The target is a STAS domain-containing protein from Mycolicibacterium. Its site is a mostly helical surface, with a hydrophobic patch bordered by polar and charged residues.

Target sequence: MQEKNTAPIRFNSTHIGVRRALVDTSVISIQGQLCRPTTTSVWRTVEAELRRAPDSVALDLSDVTDIDAAGLSVLVSTAIRAGESDISFCLVGACEGAVGAALAQANLTDLFEIVPAATAP

The starting design, a 91-residue minibinder: MEELREFIEELLQEMTKLMAKALREMIRGNKRRLDKKDRDEFFDKFEQALEVRDIMEEEEDEEELVEKFEEYFEPFVLFMILFFKAMRRDN

The predicted pose of the binder on its target:
Amino acid sequence: MQEKNTAPIRFNSTHIGVRRALVDTSVISIQGQLCRPTTTSVWRTVEAELRRAPDSVALDLSDVTDIDAAGLSVLVSTAIRAGESDISFCLVGACEGAVGAALAQANLTDLFEIVPAATAP
Amino acid sequence: MEELREFIEELLQEMTKLMAKALREMIRGNKRRLDKKDRDEFFDKFEQALEVRDIMEEEEDEEELVEKFEEYFEPFVLFMILFFKAMRRDN
Repeated sequence: MQEKNTAPIRFNSTHIGVRRALVDTSVISIQGQLCRPTTTSVWRTVEAELRRAPDSVALDLSDVTDIDAAGLSVLVSTAIRAGESDISFCLVGACEGAVGAALAQANLTDLFEIVPAATAP
Repeated sequence: MEELREFIEELLQEMTKLMAKALREMIRGNKRRLDKKDRDEFFDKFEQALEVRDIMEEEEDEEELVEKFEEYFEPFVLFMILFFKAMRRDN
């Protein structure tokens, strides 16, 4: 195995973080690609947090650089599942960049409460 | 031909809008009555339709465009069937 260049991750370029703010707010941050096949790990993380039944969940997409149909499906699935459980749900930093463009192209922007990254929990 | 491509593009745009409207109803309502299998399939068909649409937007060959539209049609129809199944639970 040889180190070819300084590129950090070519096979899996997605990082997922979870932090829990005061009073049952979960923030799930995603960095890099929100695309198949990494959406499986993202969904598993999201589903686990929804199962905790917090008062609210935020997906922080500020550092997402690319999103495909599977990624959009995860966002919609999260919104529907949160609504079924009376969990407040928002997207952070989703008005701009690749995520904003994909939402607009699929006519999905208005499905979500979108919060600017500067005001994220 | 230009007119056929334009017609297909208009259909794709309208079908995408219809899927978005269906998703809004799912989020807004009390659509907890699709079981896990049907819910997973509903999102799977939504995902499939979007994937085909993305491919079609880059397709320049008219014959390939028509074939891809046919591929888009099946997941769209199945998505809508599952959407209406969810709506019937409220009756």

All structures and binding effects here are computed, and only experiments could confirm them. Each design is compared with the baseline, the best so far, and replacements are always in the binder.

In the binder's second helix, E47 forms a salt bridge with target R36 and rests against A69 and A70. Does E47L sacrifice binding strength? Yes, predicted strength falls sharply. No reliable bound arrangement emerges, plausibly because leucine cannot pair with the arginine's charge.

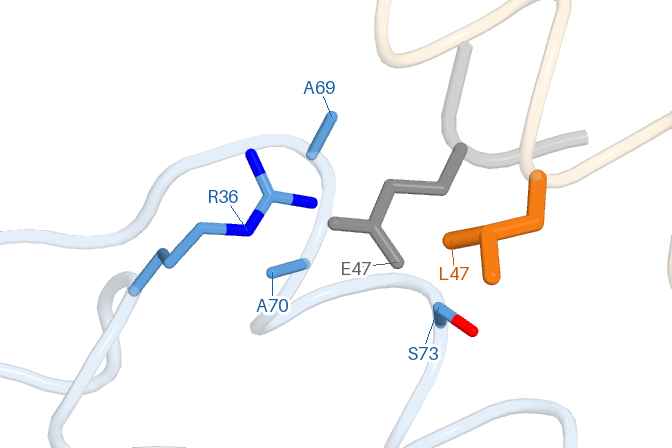
E47L beside target R36, A69, A70 and S73, with the old side chain gray, the new one orange and target residues blue. In every panel, a dashed line is a polar contact in that particular model; the text follows the consensus of the predictions, so the two can differ.

On the same helix, F46 touches target S73, V76 and L108, while E57 hydrogen-bonds to target Q105. Would you keep F46W+E57D or drop it? Drop it; modelled binding suffers badly. The binder's placement becomes uncertain. Tryptophan may be too bulky, or aspartate poorly suited to its spot.

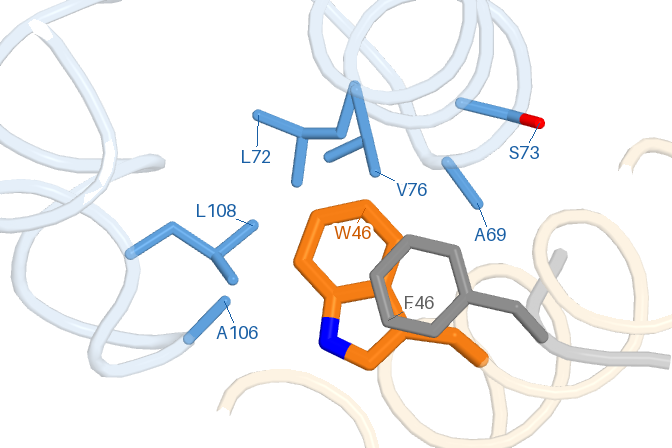
F46W overlaid on the baseline pose, among target A69, L72, S73, V76, A106 and L108.

Binder R53 hydrogen-bonds to the backbone of target Q105, and E47 pairs with target R36. Does the binder do better with E47L+R53M? No, it is predicted to bind far worse. Leucine touches only target S73 and methionine finds no lasting partner, so the lost polar links probably go uncompensated.

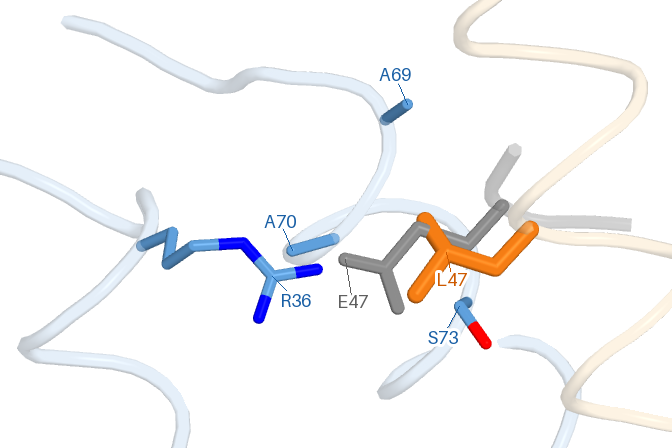
E47L near target R36, A69, A70 and S73.

L34 sits in a binder loop without a steady target contact. Is predicted binding lower or higher after L34P? Much lower. Proline finds no partner either, but contacts shift elsewhere, with binder M26 leaving target I80. A constrained loop may displace the neighbouring helices.

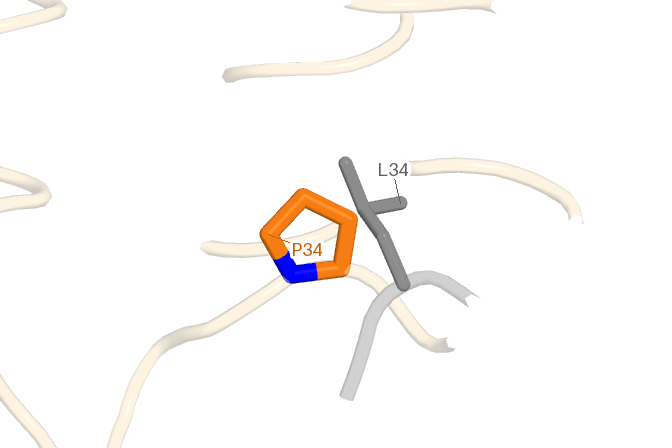
L34P, with no target residue near enough to draw.

Binder E47 and R53 engage target R36 and Q105, respectively. Is E47L+R53F a favourable change? No, the prediction is strongly unfavourable. No dependable complex appears, suggesting that an aromatic ring at 53 cannot make up for the missing polar links.

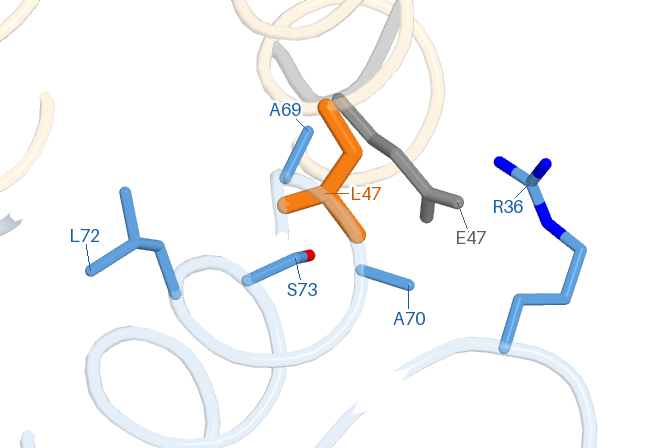
E47L overlaid on the baseline pose, with target R36, A69, A70, L72 and S73.

In the binder's first helix, R24 lies against target L111. Does R24K cost binding strength? Yes, computed binding weakens. Lysine keeps that contact and adds a salt bridge to target D110, so the contacts don't explain the loss.

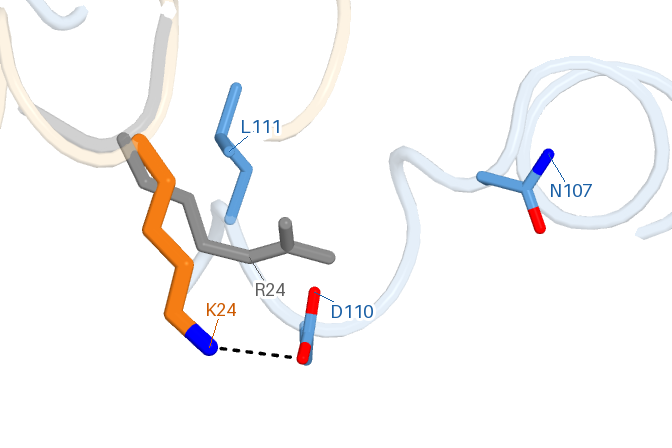
R24K beside target N107, D110 and L111.

P75, in the binder's third helix, has no lasting contact with the target. Would you keep P75A or drop it? Keep it; predicted binding improves, making this the new baseline. Alanine doesn't engage the target either, but binder E47 gains a hydrogen bond to target S73, and binder T16 reaches target N107. Proline disrupts helices, so alanine may steady the fold behind the interface.

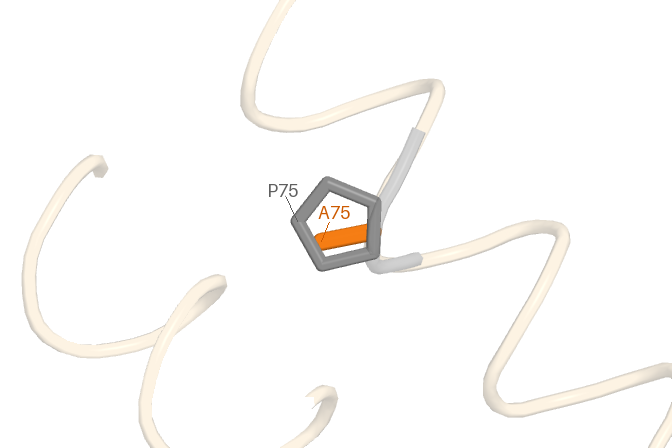
P75A, with no target residue close enough to show.

Binder R24 rests on target L111, while N30, in a binder loop, grazes target G83 and E84. Does the binder hold on better with R24K+N30A? No, modelled binding is worse. K24 touches target D110 and L111, A30 brushes I80 and E84, and binder E47 loses its hydrogen bond to S73. Lysine is the likelier cause, having already hurt on its own.

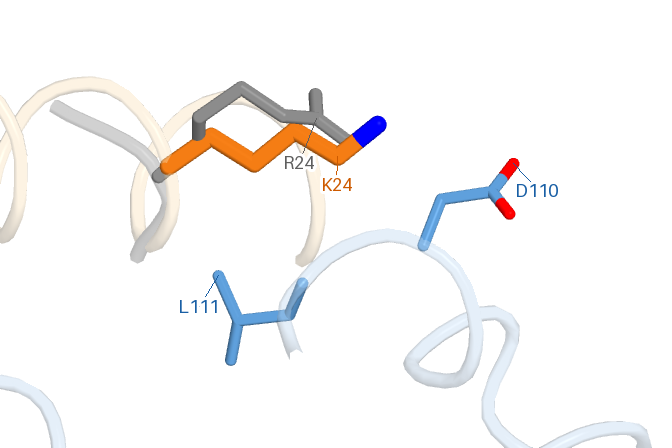
R24K next to target D110 and L111.

Binder F43, in the second helix, covers target V76, S77 and I80, and E57 hydrogen-bonds to target Q105. Is binding expected to be lower or higher after F43I+E57I? Higher, and both join P75A in the baseline. I43 retains S77 and I80, while I57 has no steady partner. Binder R39 now nestles against target I80 and E84, and binder R32 reaches E84 too. A smaller residue at 43 may let this end settle closer, though neither replacement is tested alone.

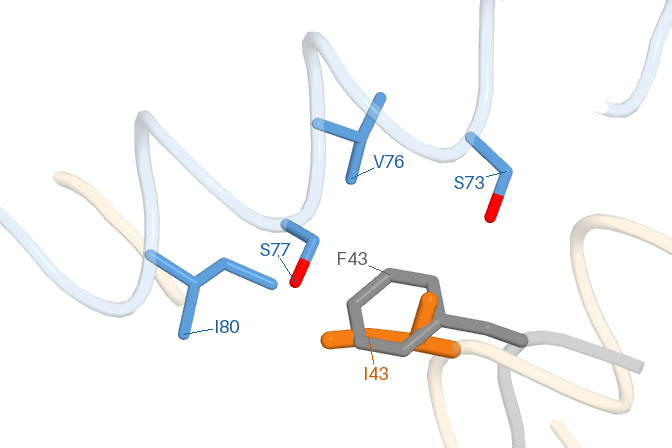
F43I among target S73, V76, S77 and I80.

Binder L34 now grazes target E84, and F46 sits on target V76 and L108. Is L34P+F46L a favourable change? No, the prediction is unfavourable. L46 keeps V76 but loses L108, and although P34 still brushes E84, binder R33 takes over from R32 as a contact there. Reduced hydrophobic coverage or an altered loop could be responsible.

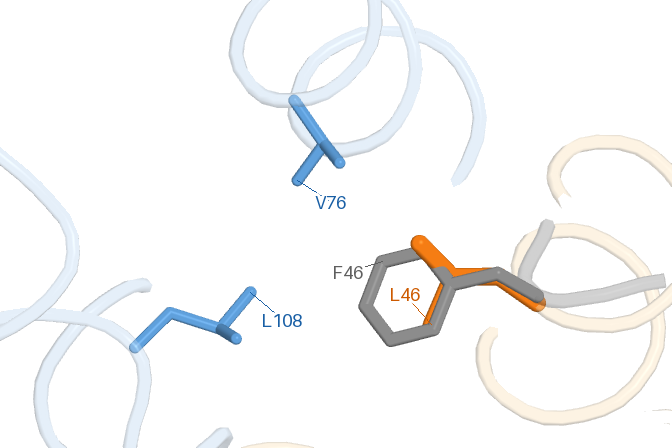
F46L beside target V76 and L108.

Binder F46 lies on target V76 and L108, while E47 bonds with target R36 and S73 and touches A69 and A70. Does F46W+E47D sacrifice binding strength? Yes, computed strength drops steeply. W46 keeps both partners and adds S73. D47 preserves the polar links but loses both alanines, and binder M26 leaves target I80. The shorter acid or the larger ring may pull the binder out of position.

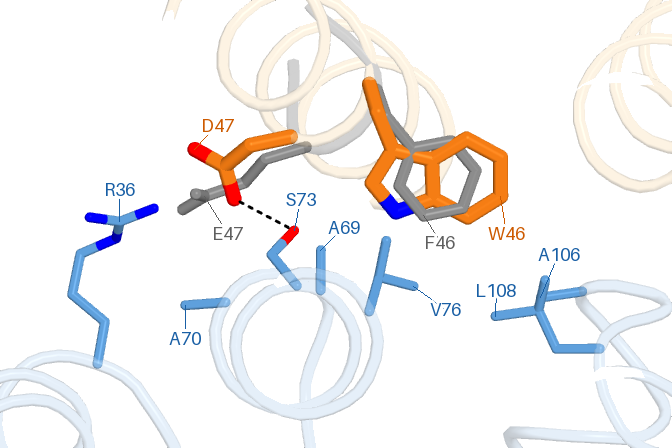
E47D and F46W among target R36, A69, A70, S73, V76, A106 and L108.

In the binder's first helix, I27 meets target A79, I80 and L111; in its second, E51 pairs with target R36 and touches A69. Would you keep I27F+E51D or drop it? Either way; predicted binding hardly shifts, and the baseline stands. F27 adds target V76 and F112, and D51 keeps both partners. The extra contacts bring no evident gain.

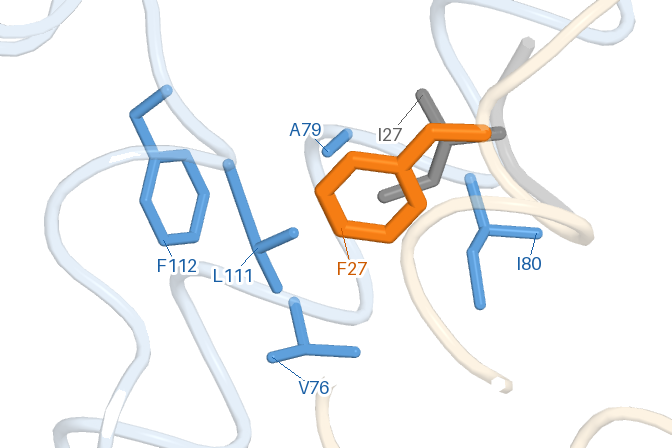
I27F among target V76, A79, I80, L111 and F112.

Binder R39, in the second helix, forms a salt bridge with target E84 and lies against I80 and the like-charged R81. Binder E51 pairs with target R36. Does the binder do better with R39Y+E51D? No, modelled binding is about the same, and the baseline stays. Y39 touches only I80, while D51 keeps R36 but loses A69. Relief from charge repulsion may offset the lost bridge to E84.

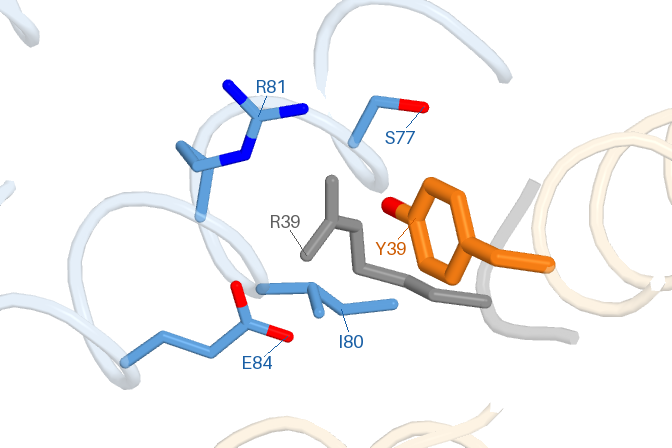
R39Y near target S77, I80, R81 and E84.

In the current baseline, binder N30 hydrogen-bonds to target D86. Is predicted binding lower or higher after N30A? Neither; it is essentially the same, so asparagine stays. Alanine only skims target G83 and E84, suggesting that this loop hydrogen bond contributes little.

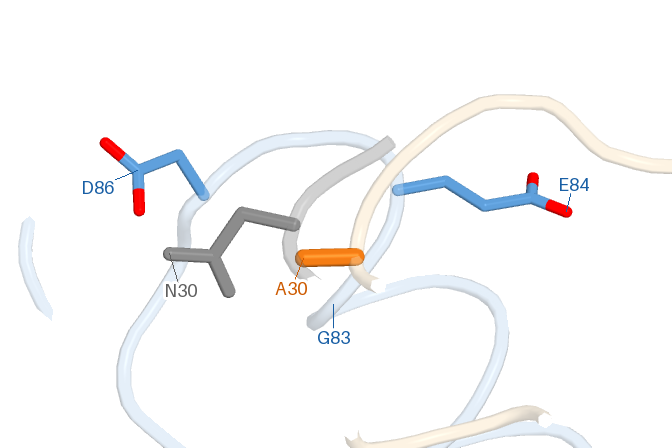
N30A beside target G83, E84 and D86.

Binder E47 still has its salt bridge to target R36 and hydrogen bond to S73. Is E47Y a favourable change? No, it is computed to be highly unfavourable. Tyrosine touches the same four target residues and hydrogen-bonds to R36, but the salt bridge and the S73 bond are gone. A bulky neutral ring seems a poor substitute for the carboxylate.

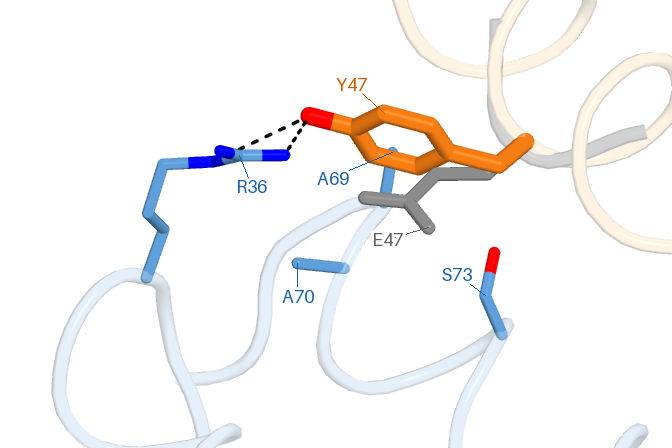
E47Y among target R36, A69, A70 and S73.

Binder L34 skims target E84, and E47 links target R36 and S73. Does L34M+E47L cost binding strength? Yes, predicted binding weakens. M34 brushes E84 as before, while L47 rests on A69, A70 and S73 without either polar link. The missing charge is again a likely reason.

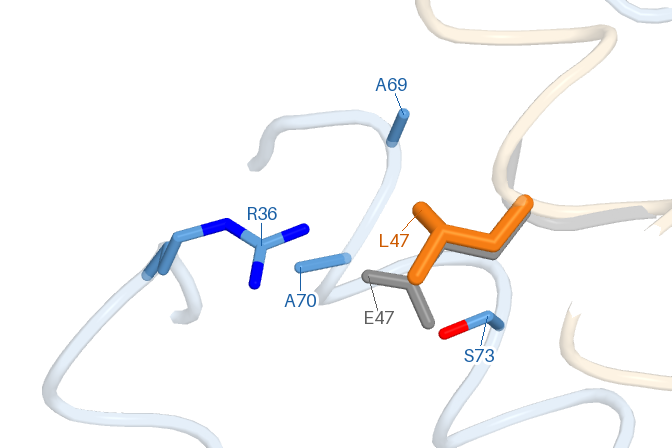
E47L next to target R36, A69, A70 and S73.

The best design overall carries F43I+E57I+P75A. It is predicted to bind far better than the start, with a confidently modelled interface.

Final sequence: MEELREFIEELLQEMTKLMAKALREMIRGNKRRLDKKDRDEFIDKFEQALEVRDIMIEEEDEEELVEKFEEYFEAFVLFMILFFKAMRRDN

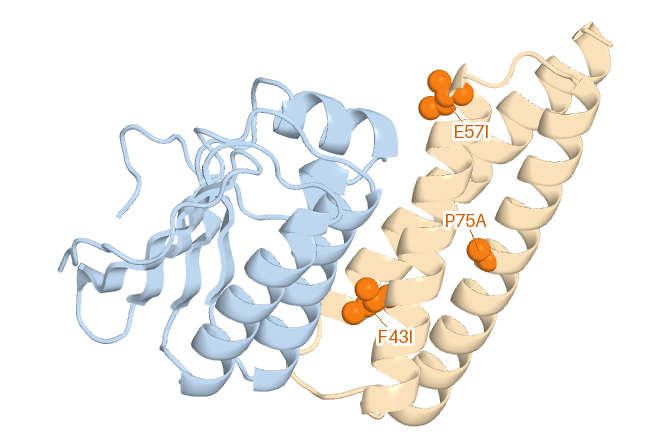
The final complex, with the target pale blue, the binder pale orange and the side chains changed from the start as orange spheres.

The predictions favour a binder that covers the target's hydrophobic patch around L72, V76, I80, L108 and L111 with nonpolar side chains, here L23, M26, I27, F42, I43, F46 and L50. Beside that patch, they favour glutamate at binder position 47, with the charge to pair with target R36 and the length to cover A69 and A70. Every design that changes it fares worse.

They also favour arginine over lysine at binder position 24 and alanine over proline at 75, while the isoleucines at 43 and 57 are supported only as a pair. Positions 27, 30, 39 and 51 look more tolerant, although 51 is only ever tried as an acid. The predictions argue against proline at 34 and, less directly because other replacements came along, against giving up F46 or R53.